The starting design is a nanobody that sits against a helical surface of a PE domain-containing protein from Methylococcaceae, using its framework as well as its CDR loops. All structures and binding effects here are computed, not measured, and may be mistaken.

Target sequence: MNADPQQIVVLVDARTAAIEELDDSILMETAGVAMALDKLRESLDQVAAHLDNREFEKASHVGYQDVAHNFVFVQRTLAGLQTAVHQKEALISSIAEAAHAAYEDVAPHVERRMQSAVKKSGVPVTHDNLD

Starting nanobody: QVQLQESGGGLVQPGGSLRLSCAASGFTINNYVMSWVRQAPGEGREWVSSIEVSSGETWYADSVKGRFTIARDNVKNTLYLLMDSLKSDDTAVYYCAKMPPPYDPNLRQYWGQGTQVTVSS

Predicted complex (target, then binder):
């Protein structure tokens, strides 16, 4: 016996709770990206308005101060979102690995029980008759 | 200690209105983006609205645009959500949240306990 099923359940429960906290972070980072994009759009609209009025110094100032700043902010909020998504993927993979390891420890015992049932009944064991 | 206390939820008929409040303590909301998030029974959390408190700039989810208004009162250090034309789909627990900086992953200190809104005929 290589894996304790109760330890596997505790591990899955703890990582599921951590995934739920990451889901909350992803929600808020996604809202942050949307707000950063809206700020960028607003500063681009300001540049366009100044250009329409032939206010070229004002347009240049907004471009180098607000548009550039807001673009960097979009990049930073996207990086934050990407990090949170990557962390969630890593947790999901670790749960799958733990479940697979537990299955590998149990599978030989299940196979022996299925083979014993076949000997006693004479009916081949299939996925459909294991339910 | 940072605390957010939501109130003002209740039972209301479709087409009705409610005003939710979120009293903040332990920090001044003026320097932050504050948000409303909701969670319907059996569903994940859904972002509803945000306000950059200092500027008054607001954002809304498409599902609530034109019906909900986010507002603040800096003197009372309080955030509001004015909900009009309520639908059964708006039934949820509503949470007030302080938006984190992009590099602060501490989510559990960012929202309160929630207030239940039920829209039912």

Residues are numbered sequentially along each chain, with no antibody scheme. The nanobody's framework residues Val37, Trp47 and Trp111 cover a hydrophobic stretch around the target's Leu27, Met28 and Ala31, and framework Arg45 forms a salt bridge with target Asp24. CDR1 and CDR2 meet target Met35, with CDR2 extending to the charged residues beyond it, while CDR3 touches the target's Ser25, Met28 and Arg76. Each mutant is built on and compared with the best design so far, the incumbent.

The first mutant, Glu52Arg, reverses the charge of a CDR2 residue that forms a salt bridge with target Lys39. Predicted affinity decreases, and no reliable binding pose emerges. The likely reason is that an attraction to the lysine has become a repulsion.

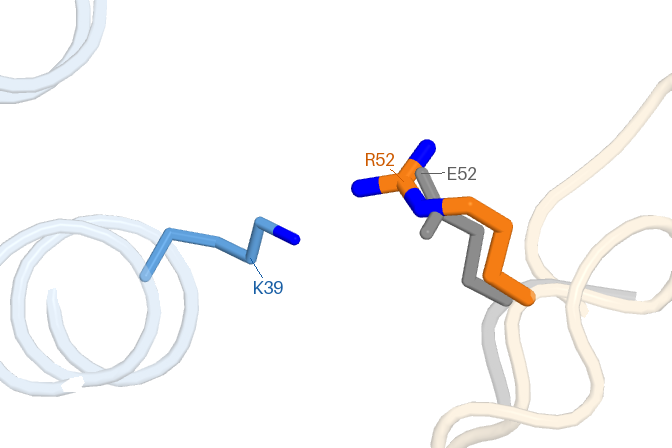
Glu52Arg beside target Lys39, with the old side chain in gray, the new one in orange and the target's residue in blue. Here and below, any dashes link polar atoms that lie close in one sampled model; the text counts only contacts that most of the models share.

Arg108Leu puts a hydrophobic side chain in place of a CDR3 arginine that has no steady contact with the target. The predicted effect is negative. The mutant cannot be placed with confidence, and no direct contact of the arginine explains why.

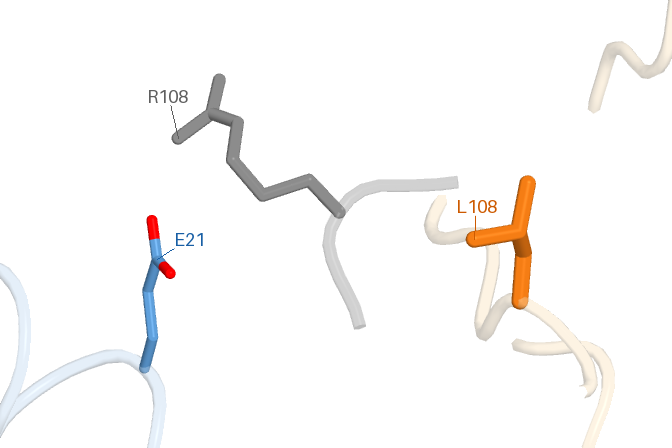
Arg108Leu laid onto the incumbent's pose, with target Glu21.

Arg108Asn tries a neutral, polar residue at the same spot. It too is predicted to bind more weakly, with an uncertain pose. Since both replacements remove a positive charge, the arginine may contribute through longer-range electrostatics, or it may support the loop's shape.

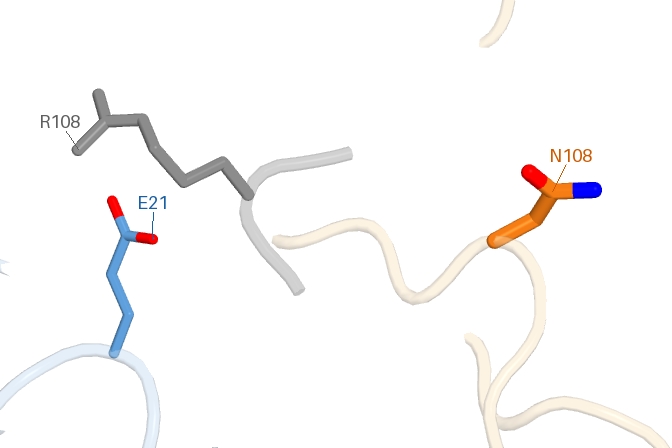
Arg108Asn laid onto the incumbent's pose, with target Glu21.

Ser35Asn/Tyr103Phe changes a CDR1 serine that grazes target Met28 and a CDR3 tyrosine that rests on target Arg76. Predicted binding is essentially unchanged, so the starting design stays. Asn35 now packs against target Met28, Phe103 touches the target's Arg76 and Ala79, and the nanobody's Met99 gains the target's Gly32 and Met35. Extra contacts do not necessarily make a better design.

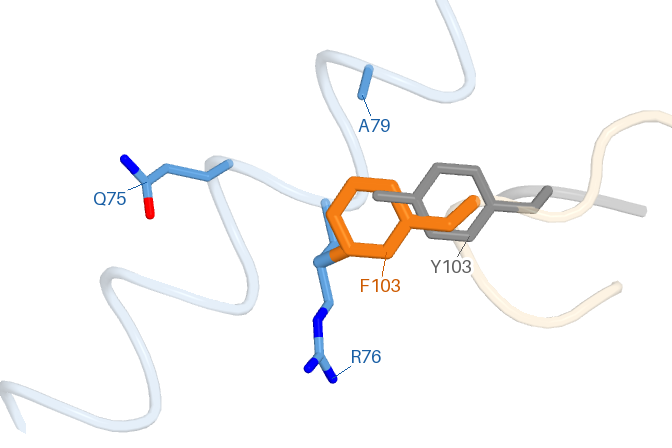
Tyr103Phe with target Gln75, Arg76 and Ala79, the old nanobody laid onto the new pose.

In Trp59Ile/Pro102His, the CDR2 tryptophan being replaced lies across the target's Met35, Asp38 and Lys39 and hydrogen-bonds to that aspartate. The CDR3 proline only brushes the target's Glu29, Phe73 and Thr77. The pair underperforms in silico and has no dependable pose. Losing the broad ring and its hydrogen bond is a plausible cause, though the histidine could also contribute.

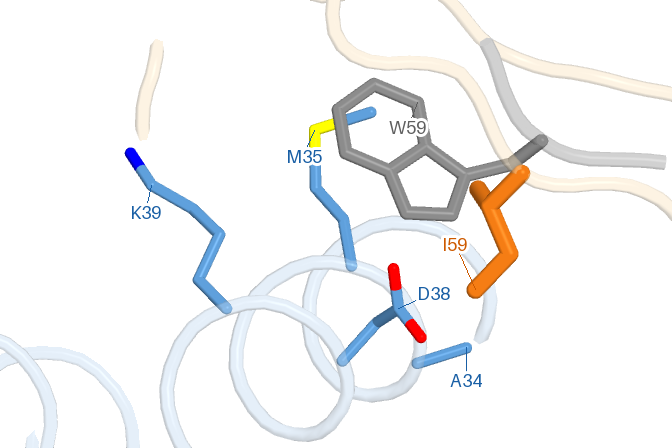
Trp59Ile with target Ala34, Met35, Asp38 and Lys39.

Pro101Trp/Gln109Phe places aromatic rings at two CDR3 positions that have no steady hold on the target. This mutant is predicted to bind more tightly and becomes the incumbent. The pose shifts, and the nanobody's Tyr103 loses its packing against target Arg76. Trp101 now hydrogen-bonds to target Glu29 and lies against the target's Gly32, Met35, Phe73 and Thr77, while Phe109 covers the target's Ser25, Met28 and Glu29. A glycine leaves room on the surface of a helix, which probably suits a large, flat ring. Because the mutations arrive together, neither can take sole credit.

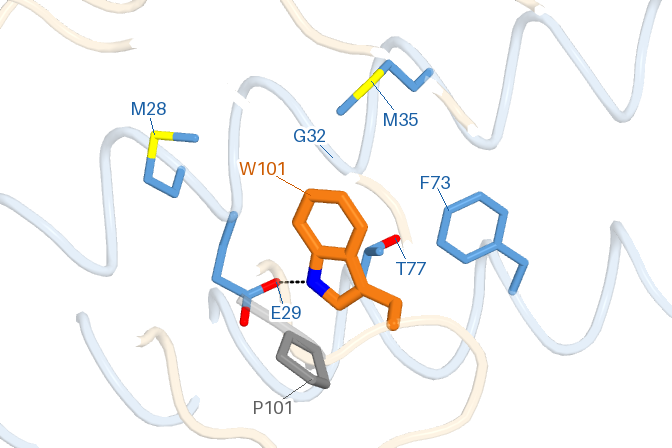
Pro101Trp among target Met28, Glu29, Gly32, Met35, Phe73 and Thr77.

Trp101Ile/Phe109Met exchanges those rings, which sit over the target's Gly32 and Met28 respectively, for nonaromatic hydrophobic side chains. Predicted affinity decreases sharply, and the pose becomes uncertain. Hydrophobic character alone seems insufficient at one or both positions.

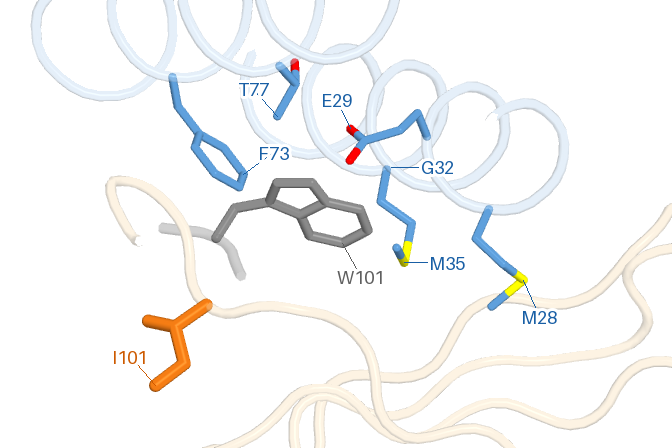
Trp101Ile with target residues including Glu29, Gly32, Met35 and Phe73.

Trp101Asn changes only the tryptophan, which spans the target from Glu29 and Gly32 across to Phe73 and Thr77. The predicted effect is strongly negative, with no convincing pose even though Phe109 remains. Asparagine can donate a hydrogen bond but has neither the reach nor the surface of an indole, which suggests that the ring itself matters.

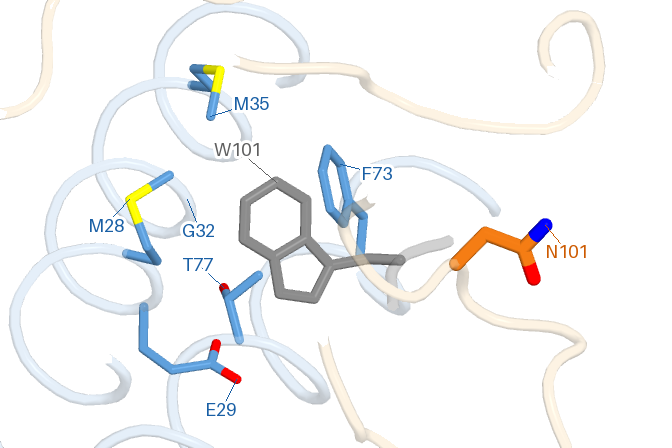
Trp101Asn laid onto the incumbent's pose, with target residues including Glu29, Gly32, Phe73 and Thr77.

Val33Ile adds one carbon to a CDR1 side chain that, in the incumbent, just reaches target Met35. Predicted binding is improved, and the mutation is carried forward. Ile33 rests against target Phe73, so the extra length probably extends the hydrophobic patch that the nanobody's Trp101 already occupies.

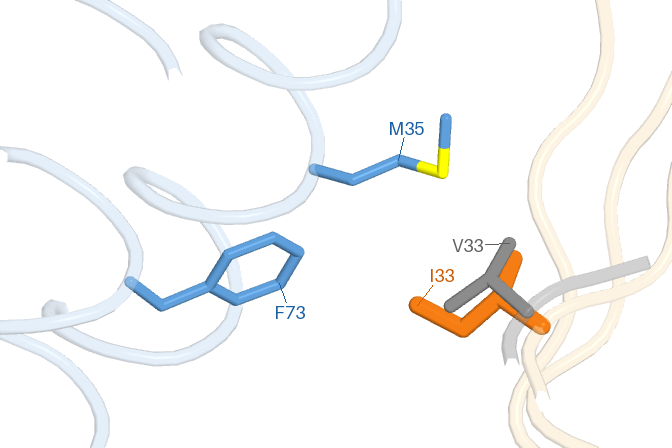
Val33Ile with target Met35 and Phe73.

Trp59Val shrinks the CDR2 residue that covers the target's Met35 and Lys39 and hydrogen-bonds to its Asp38. The mutant is predicted to bind far more weakly and cannot be positioned reliably. This single mutation isolates the position, and it agrees with the earlier isoleucine mutant: a small, branched side chain apparently cannot replace the indole's packing and hydrogen bond.

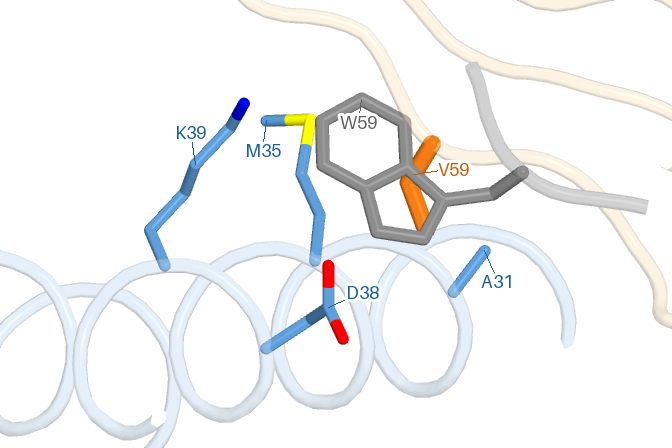
Trp59Val with target Ala31, Met35, Asp38 and Lys39.

Pro100Ala/Leu107Ile alters two CDR3 residues that each skim target Arg76. Predicted binding is reduced. Neither new residue holds a steady contact, the nanobody's Ile33 moves from target Phe73 to target Met35, and its Trp101 loses that methionine. The mutations may reshape the loop and so disturb residues that do more of the packing.

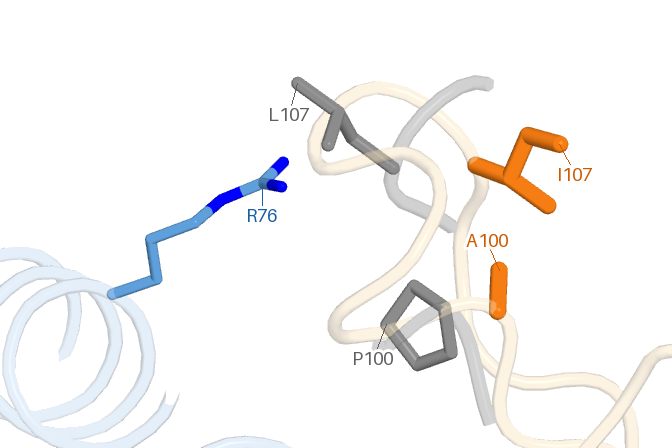
Pro100Ala and Leu107Ile with target Arg76.

Ser50Arg puts a long, charged side chain where a small CDR2 serine sits against target Met35. It underperforms by a wide margin in silico, without a trustworthy pose. The target's acidic Asp38 and Glu42 might look like partners for an arginine, but there is probably too little room next to the methionine, and burying a charge is costly.

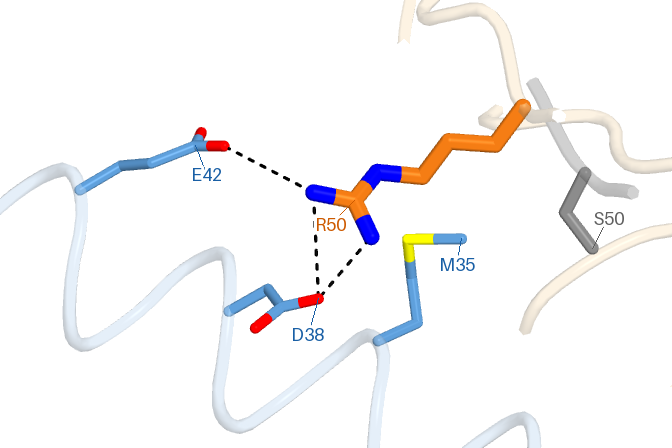
Ser50Arg with target Met35, Asp38 and Glu42.

Glu57Asp/Trp101Asp shortens a CDR2 acid that pairs with target Lys39 near the like-charged target Glu42, and replaces the ring over target Gly32 with another acid. Predicted affinity decreases. Asp57 keeps both the salt bridge and the acidic neighbor, whereas Asp101 makes no lasting contact, making it the likelier cause. Elsewhere, the nanobody's Ile33 picks up target Met35 and its Tyr103 reaches target His69. The contacts do not clearly explain why the loss is milder than with Trp101Asn.

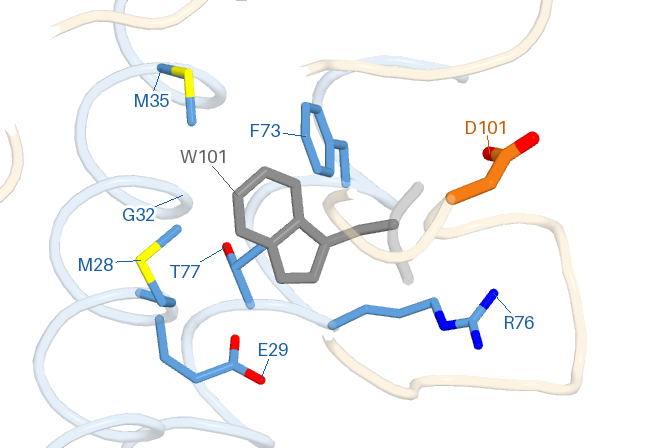
Trp101Asp with target residues including Glu29, Gly32, Met35 and Phe73.

Pro102Ile/Phe109Tyr replaces a proline that now leans on target Phe73 and adds a hydroxyl to the ring covering the target's Ser25, Met28 and Glu29. The predicted effect is negative. Ile102 touches the target's His69, Val72, Phe73 and Arg76, and Tyr109 hydrogen-bonds to target Glu29 while leaving target Ser25. Meanwhile, the nanobody's Trp101 loses its own bond to that glutamate and its packing against the target's Gly32 and Met35. The new contacts seem to come at the expense of more valuable ones.

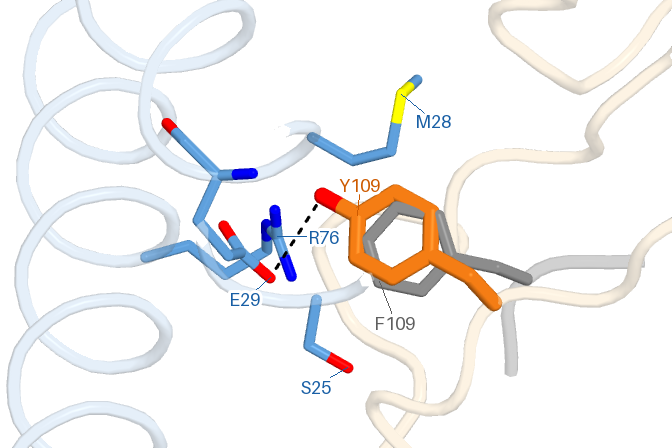
Phe109Tyr with target Ser25, Met28, Glu29 and Arg76.

Ser50Leu/Trp101Ile enlarges one side chain and shrinks another, both of which touch target Met35. Predicted binding is greatly reduced, and no clear pose is found. This fits the other mutants that give up Trp101, although crowding by the leucine may add to the loss.

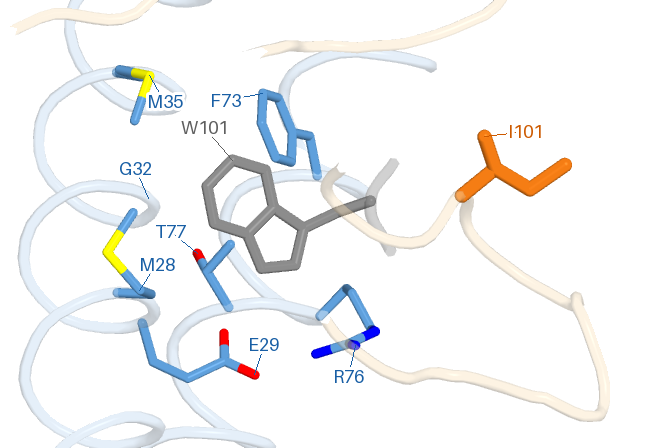
Trp101Ile laid onto the incumbent's pose, with target residues including Gly32, Met35, Phe73 and Thr77.

Leu107Pro puts a proline at a CDR3 position in only glancing contact with target Arg76. Predicted affinity increases, making this the new incumbent. The proline itself still hardly touches the arginine, but the backbone of the nanobody's Asp104 now hydrogen-bonds to that residue, and framework Trp47 gains target Met35. Proline restricts the backbone, so it may favor a loop shape that fits the target.

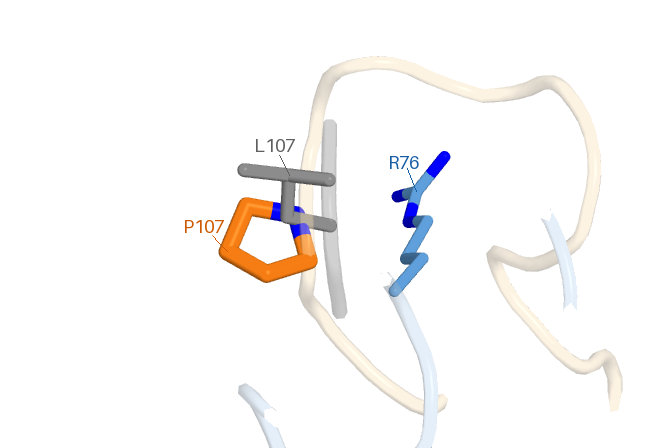
Leu107Pro with target Arg76.

Tyr103Ile/Pro105Leu swaps two CDR3 residues that lightly touch target Arg76. Predicted binding is about the same, and the incumbent stays. Both new side chains remain at the fringe of that arginine, and the nanobody's Trp47 loses target Met35. These positions appear fairly tolerant, at least of this pair.

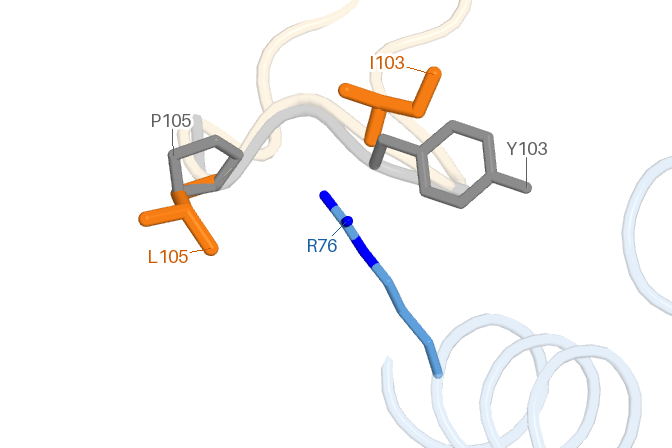
Tyr103Ile and Pro105Leu with target Arg76.

The best design overall is Val33Ile/Pro101Trp/Leu107Pro/Gln109Phe. It is predicted to bind far more tightly than the starting nanobody, with moderate confidence in its modelled interface.

Final sequence: QVQLQESGGGLVQPGGSLRLSCAASGFTINNYIMSWVRQAPGEGREWVSSIEVSSGETWYADSVKGRFTIARDNVKNTLYLLMDSLKSDDTAVYYCAKMPWPYDPNPRFYWGQGTQVTVSS

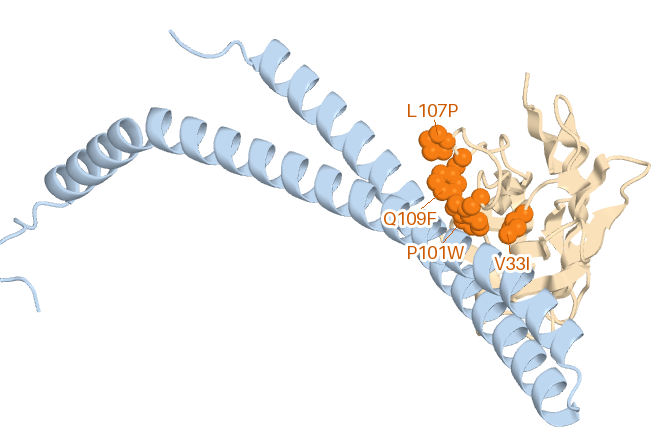
The whole final complex, with the target in pale blue, the nanobody in pale orange and the side chains that differ from the start as orange spheres.

Against this target, the predictions favor large aromatic side chains laid over the helical surface. The clearest cases are the nanobody's Trp101, which covers the target's Gly32, Met35 and Phe73 and hydrogen-bonds to its Glu29, and the nanobody's Trp59, which covers target Met35 and bonds to target Asp38. Phe109 joins the nanobody's hydrophobic framework around target Met28, though its contribution is never isolated, and isoleucine is preferred to valine at nanobody position 33, where it reaches target Phe73.

Around that core, the predictions favor an acid at nanobody position 52 facing target Lys39, a small residue at 50, proline at 107 and arginine at 108, the last two apparently acting indirectly. They disfavor shrinking either Trp59 or Trp101, facing the target's lysine with a positive charge, forcing a bulky residue into position 50, and adding contacts that pull Trp101 out of place.